# Nanobody variants against a family 5 glycosyl hydrolase

The target is a family 5 glycosyl hydrolase from unclassified Alphaproteobacteria, possibly a single domain of it.

Target sequence: MVTNGVTLQGLDKQTARVFIIDAAIGQSIEFGNLKIIVRHCEKAPLADRQESMAFLTITEEKSKGSPENLFAGWMFASSPALSALDHPIYDVWVKECKTIKSP

Starting nanobody, numbered sequentially: QVQLVESGGGLVQAGDSLRVSCAGSGFTFSSYDLGWFRQAPGKEREFVASILTAGFKIYADSVRGRFTISRDNAESMMYLQMNSLKPEDTAVYYCAADLGDRSGYGTRNYYEYWGQGTQVTVSS

Folding the sequences together gives this model.
């Protein structure tokens, strides 16, 4: 089931802050110097659980020069270590694909 | 008692920049998630941007890359810097606040407190 929203978790390793962020698909999420856009989110049944899978892009903003692409691909809620962002300060992973009710 | 007061709206031309501000009082500003919403005539109110207590910023697709949200907790102020304005950005802009202990709800439909709004008009 394709969803219109996503729940992400982020960790700032320097402050040890863990956050849960809800966003609609296509919205831009800025966390530290990272910019995250979730392009697609889908729920699918697995044997004894439900899987959430999201396609997202993560870029790192720099004060000068072009933003650096850090991640572009699928993340799976059940396997965060397989899709972990390789960044020295921040971790980001998908917690759940979800349906956000419109106003 | 909680109050949110917007200011800085006005009439500008397409391509111009404008900064709108939101002053908060009657609550611990730093404990609240803050957001900007807008409503054009004949349309439903729509999400523009939010800034959470943890510093996360969330932008609607229609404004990302053009708008920047910020907050100054010491002055109890939130700002929306709007660059490269388009006629489609014409709306009443509202600030909103909701207690930040409800983790991660940057795009939720309901905020507890709302300002009265400030008009932004972008002529072509």
């Amino acid at each position: 089931m394709v969803t219109n929203g996503v729940t992400l978790q982020g960790l700032d390793k320097q402050t040890a802050r863990v956050f849960i962020i809800d966003a609609a698909i296509g919205q831009s999420i800025e966390f530290g110097n990272l910019k995250i856009i979730v392009r697609h989110c889908e729920k699918a049944p697995l044997a004894d659980r439900q899987e959430s899978m999201a396609f997202l892009t993560i870029t790192e903003e720099k004060s000068k020069g072009s933003p650096e692409n850090l991640f572009a691909g699928w993340m799976f809620a059940s396997s965060p270590a397989l899709s972990a962002l390789d960044h020295p300060i921040y971790d980001v992973w998908v917690k759940e694909c979800k349906t956000i009710k419109s106003p | 008692q909680v109050q949110l007061v917007e200011s800085g709206g006005g009439l500008v031309q397409a391509g111009d920049s404008l900064r709108v501000s939101c002053a908060g009082s009657g609550f611990t500003f730093s404990s609240y998630d803050l957001g900007w919403f807008r409503q054009a005539p004949g349309k439903e109110r729509e999400f523009v941007a939010s800034i959470l207590t943890a510093g996360f910023k969330i932008y609607a697709d229609s404004v990302r890359g053009r708008f920047t949200i910020s907050r100054d907790n010491a002055e109890s102020m939130m700002y929306l810097q709007m660059n490269s304005l388009k006629p489609e950005d014409t709306a009443v802009y509202y600030c909103a606040a909701d207690l930040g202990d409800r983790s991660g709800y940057g795009t939720r439909n309901y905020y507890e407190y709302w300002g009265q709004g400030t008009q932004v008009t972008v002529s072509s």

All structures and binding outcomes here are computed predictions, not measurements.

## A to S at position 54, Y to F at position 59, S to R at position 103

How do these changes to the binder's CDR2 and CDR3 compare with the starting design, the first reference?

The variant ranks far lower, with no reliable docking pose. In the reference, A54 and S103 lack steady contacts, while Y59 lies against target S28 and E30 and pairs backbones with S28. The changes cannot be judged separately here.

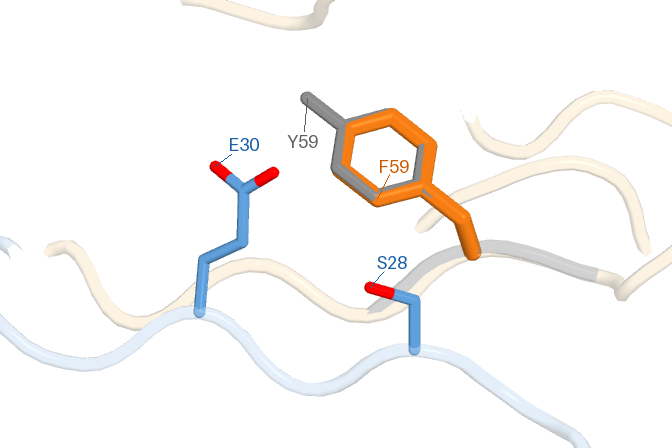
Y to F at position 59, overlaid on the earlier pose near target S28 and E30, with the old side chain gray, the new orange and target residues blue. Each close-up shows one of several predicted models, with close polar atoms joined by dashes; the discussion ignores those that don't recur across predictions.

## A to S at position 54

What does this CDR2 change do alone?

It is predicted to diminish binding sharply, again leaving the pose uncertain. Serine adds only a hydroxyl, and alanine has no steady contact to lose, so the contacts offer no explanation. This change could account for the previous result by itself.

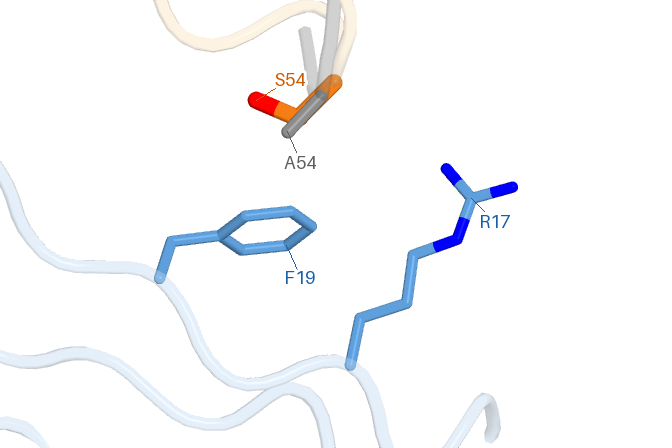
A to S at position 54, overlaid on the earlier pose near target R17 and F19.

## Y to F at position 59, S to R at position 103, G to Y at position 106

How does one CDR2 change fare alongside two larger CDR3 side chains?

The variant ranks higher and becomes the reference. R103 rests on target I20 and D22, forming a salt bridge with the aspartate. Y106 covers target D22, A23 and I100, where glycine only grazed D22, and binder Y105 gains a hydrogen bond to the D22 backbone. F59 keeps its backbone bond to target S28. The added CDR3 contacts plausibly explain the gain, though no change is isolated.

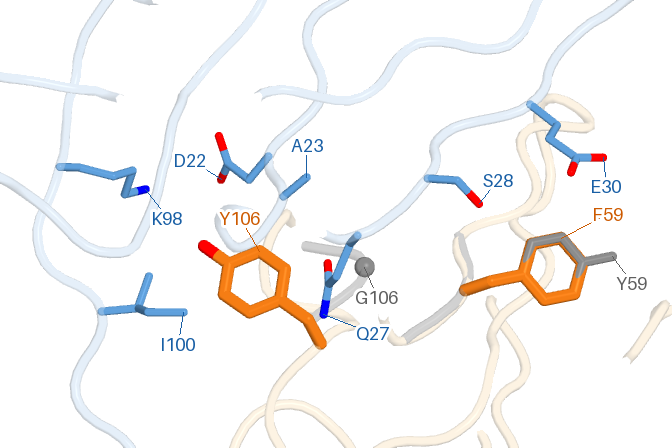
G to Y at position 106 and Y to F at position 59 near target D22, I100, S28 and E30, with the old binder overlaid on the new pose.

## A to P at position 54

What follows from putting proline into CDR2?

The change is computed to be unfavorable. A faint contact with target R17 gives way to one with F31, and binder R103 leaves target I20. Proline's constrained backbone may alter how the loop sits.

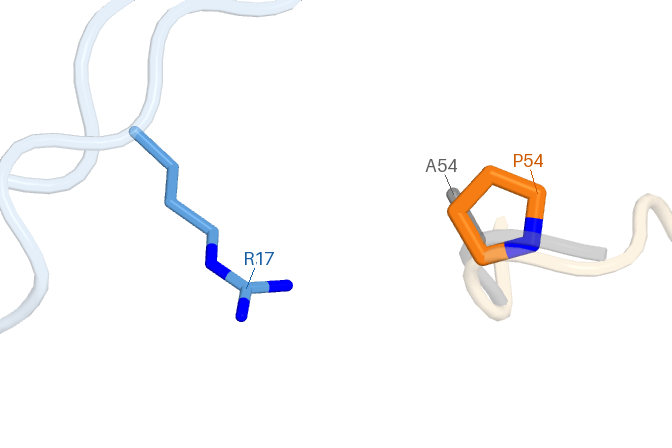
A to P at position 54, beside target R17.

## A to D at position 54, I to M at position 58, Y to R at position 105

How does the binder respond to new charges in CDR2 and CDR3, plus a methionine?

Predicted binding falls steeply, and no dependable pose emerges. In the reference, I58 sits against target Q27 and I29, while Y105 touches target I21 and D22 and bonds to the D22 backbone. Any of the changes could be responsible.

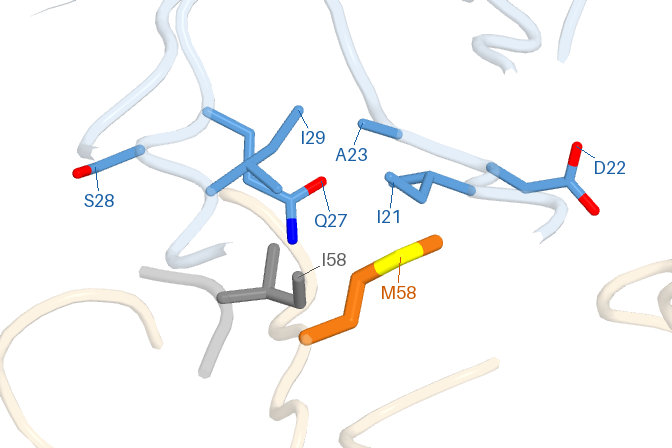
I to M at position 58, near target Q27 and I29.

## N to D at position 109

Does swapping a CDR3 amide for an acid matter?

It is predicted to boost binding, and the variant becomes the reference. Neither side chain holds a steady contact with the target in this comparison, so the contacts leave the gain unexplained.

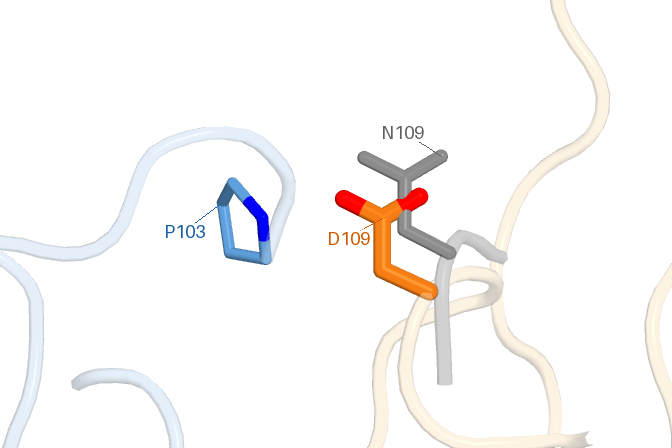
N to D at position 109, near target P103.

## K to H at position 57, F to T at position 59

What happens when these nearby CDR2 residues change together?

The pair ranks far lower. Their backbone hydrogen bonds to target E30 and S28 survive. H57 now leans on E30, while the smaller T59 no longer does. Losing lysine's positive charge near that glutamate may matter, but this is an inference from a double change.

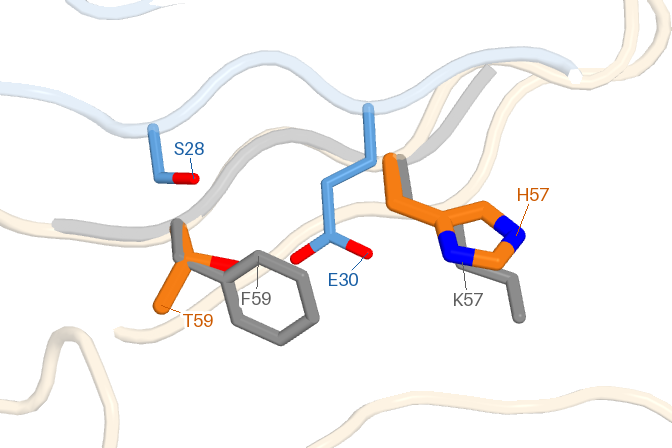
K to H at position 57 and F to T at position 59, beside target S28 and E30.

## I to W at position 58

How does tryptophan fare at this CDR2 position?

It is computed to be strongly unfavorable, and the binder finds no convincing pose. Isoleucine fits against target Q27 and I29, where a bulky indole may lack room.

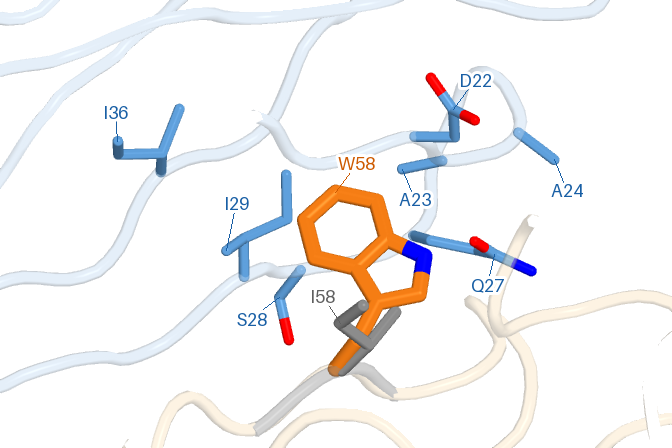
I to W at position 58, overlaid on the earlier pose near target Q27 and I29.

## F to I at position 56

What comes of trading a CDR2 ring for a branched side chain?

The variant ranks higher and is the new reference. Like phenylalanine, I56 meets the hydrophobic patch of target F19, I21 and F31. Binder A54 now also rests on F19, and K57 on target E30, suggesting that the smaller residue lets the loop settle closer.

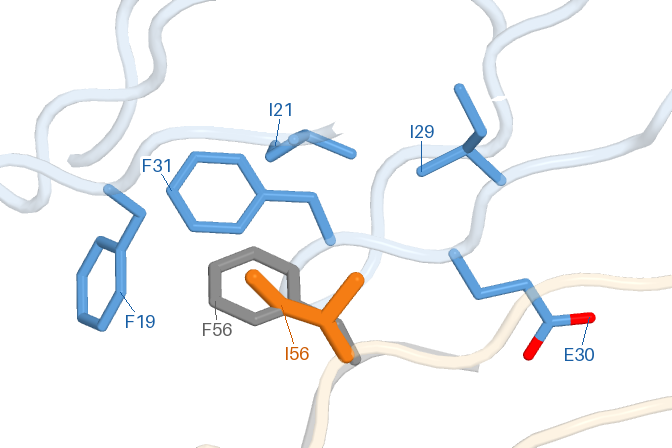
F to I at position 56, beside target F19, I21 and F31.

## I to W at position 56, I to E at position 58, R to N at position 103

Where does this mix of CDR2 and CDR3 changes rank?

It ranks far lower, without a trustworthy pose. Tryptophan might crowd the target's F19 patch, glutamate puts a charge where isoleucine met target Q27, and asparagine cannot form a salt bridge with target D22. Their separate effects are unknown.

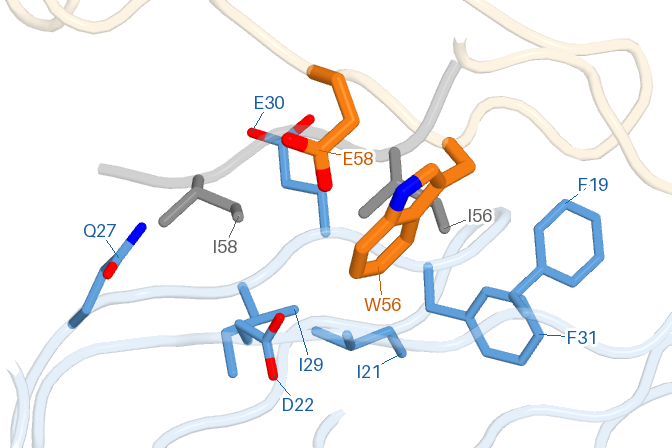
I to W at position 56 and I to E at position 58, near target F19, I21, F31 and Q27.

## I to F at position 56, F to Y at position 59

What if both CDR2 positions regain their starting residues?

The reversal is predicted to diminish binding. Both positions keep their partners, but binder A54 loses its packing with target F19, and K57 with target E30. This mirrors the earlier single change at position 56, pointing to phenylalanine as the likelier cause.

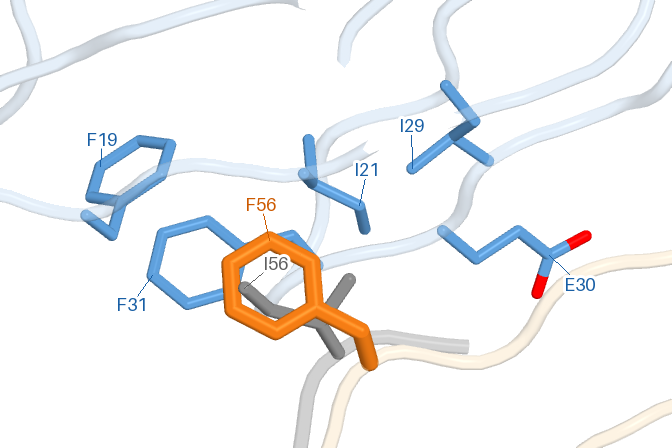
I to F at position 56, beside target F19, I21 and F31.

## A to M at position 54, R to I at position 103, Y to N at position 105

How does a longer CDR2 residue fare with two CDR3 replacements?

The combination is computed to be unfavorable. M54 still meets target F19. I103 touches target I20 and D22 but lacks arginine's salt bridge and its hydrogen bond to target T7. N105 only brushes D22, losing the bond to its backbone. A looser hold on D22 is a plausible cause.

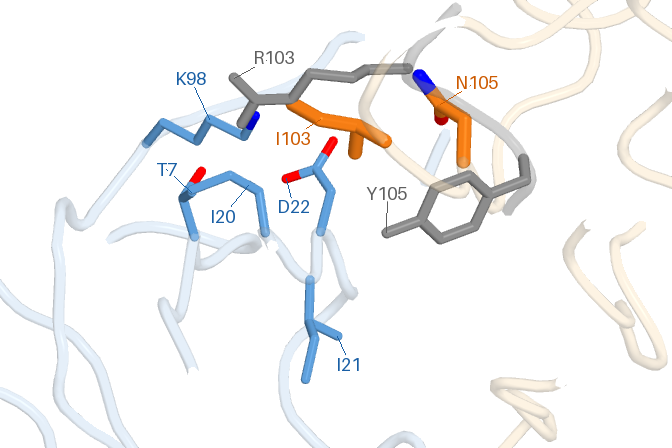
R to I at position 103 and Y to N at position 105, near target T7, I20 and D22.

## A to I at position 54, K to L at position 57

What is the effect of making CDR2 more hydrophobic?

The variant ranks much lower, and its placement is unresolved. The reference has A54 against target F19 and K57 along target E30. Added bulk at the former or lost charge at the latter could contribute.

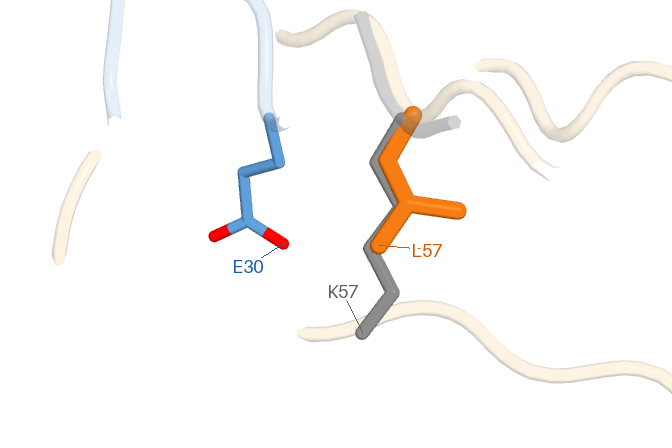
K to L at position 57, beside target E30.

## I to R at position 58, Y to F at position 105

How does adding a CDR2 charge while removing a CDR3 hydroxyl turn out?

A large loss of binding is predicted, with no credible pose. Long, charged arginine may fit poorly where I58 meets target Q27, and phenylalanine may not preserve tyrosine's hydrogen bonding at target D22. Neither is tested alone here.

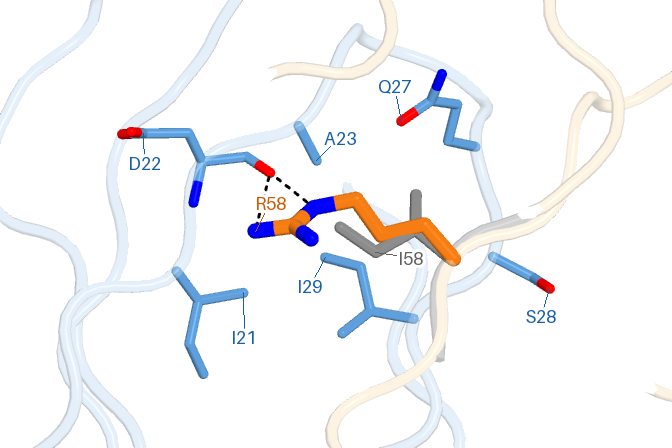
I to R at position 58, near target Q27 and I29.

## Y to W at position 105

What does a larger ring do in CDR3?

It ranks about level, so the reference stays. W105 loses the bond to the target D22 backbone but spreads across target I21 and D22, and binder R103 gains packing on D22. The extra contact may offset the lost bond.

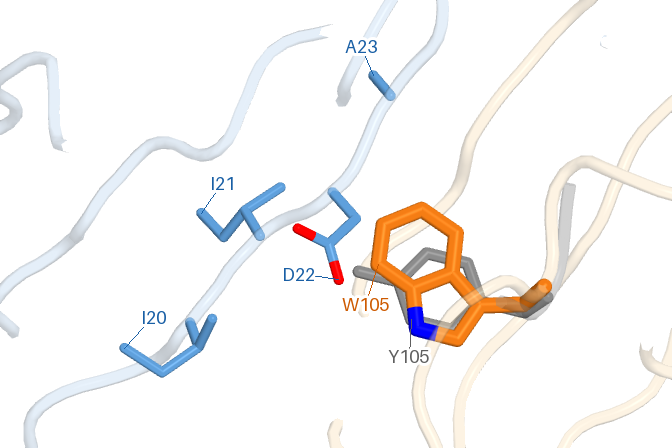
Y to W at position 105, beside target I21 and D22.

## F to T at position 59, Y to G at position 110

What follows from removing rings in both CDR2 and CDR3?

The pair is predicted to boost binding greatly and becomes the reference. T59 keeps only the backbone bond to target S28, and position 110 has no steady contact before or after. Elsewhere, binder Y105 adds a hydrogen bond to target D22, Y106 reaches target K98, and R108 pairs backbones with target S102. Contacts with target T7, A23 and G26 disappear.

Glycine may let CDR3 settle differently. T59 also appeared in a much lower-ranking variant, and neither change is isolated.

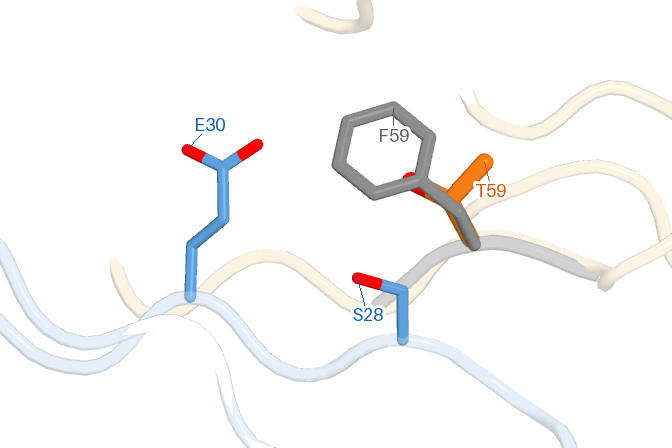
F to T at position 59, beside target S28 and E30.

## Y to F at position 105

What does removing this CDR3 hydroxyl do by itself?

It is computed to be highly unfavorable. Y105 hydrogen-bonds to the side chain and backbone of target D22, whereas F105 scarcely reaches it. Binder R108 also loses its bonds to target S102, although contacts with target T7, A23 and G26 return. The hydroxyl appears to anchor the loop, a role that tryptophan's broader packing may have filled earlier.

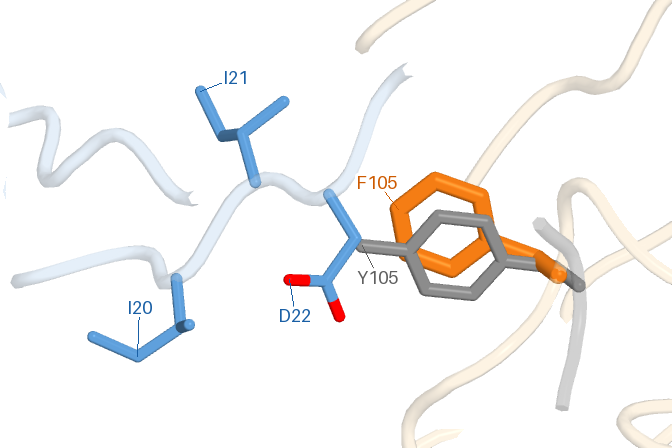
Y to F at position 105, beside target I20, I21 and D22.

## K to L at position 57, R to N at position 103, T to Q at position 107

How does the binder fare with these neutral replacements in CDR2 and CDR3?

It ranks far lower, and the pose shifts. None of the new residues makes a steady contact, whereas K57 held target E30, R103 held I20 and D22, and T107 touched I100. Binder Y105 also lets go of D22. Removing positive charges near target acids may contribute.

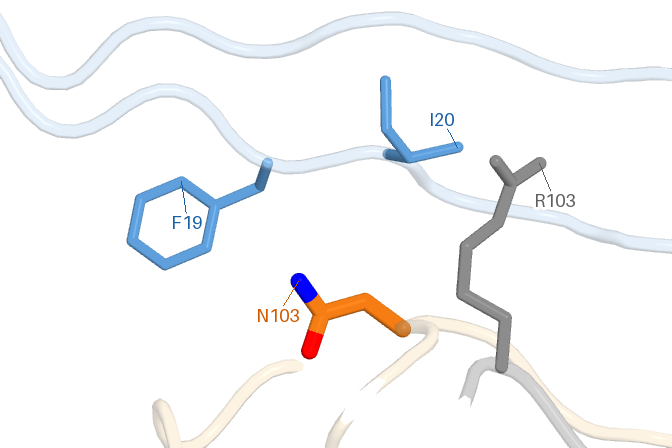
R to N at position 103 near target F19 and I20, with the old binder overlaid on the new pose.

## The resulting design

The best design is the last reference, which ranks far above the start and has a confidently predicted interface. It carries I56, T59, R103, Y106, D109 and G110.

Final sequence: QVQLVESGGGLVQAGDSLRVSCAGSGFTFSSYDLGWFRQAPGKEREFVASILTAGIKITADSVRGRFTISRDNAESMMYLQMNSLKPEDTAVYYCAADLGDRRGYYTRDGYEYWGQGTQVTVSS

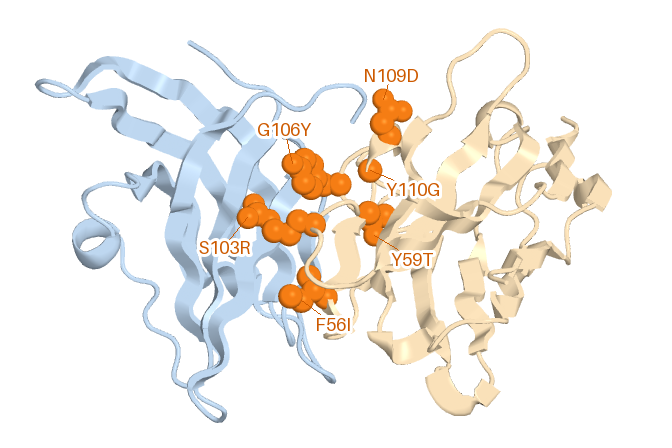
The final complex, with the target pale blue, the binder pale orange and side chains differing from the start as orange spheres.

## What this target wants from a binder

In CDR2, the predictions favor a compact hydrophobic residue at position 56, with isoleucine ahead of phenylalanine against target F19, I21 and F31. Positions 57 and 59 pair backbones with target E30 and S28, and position 59 needs no ring when G110 is present. Every variant replacing A54, K57 or I58 ranks lower, although K57 is never changed alone. Framework F47 and R64 add packing on target Q27, S28 and I37.

In CDR3, the predictions favor surrounding target D22 with a positive R103, a hydrogen-bonding Y105 and an aromatic Y106. T107 and R108 extend the interface to target I100 and S102. D109 and G110, the latter tested only with T59, are favored despite making no steady contact.

The predictions argue against serine or proline at position 54, tryptophan at 58 and phenylalanine at 105. Less directly, they discourage removing the positive charges at 57 and 103.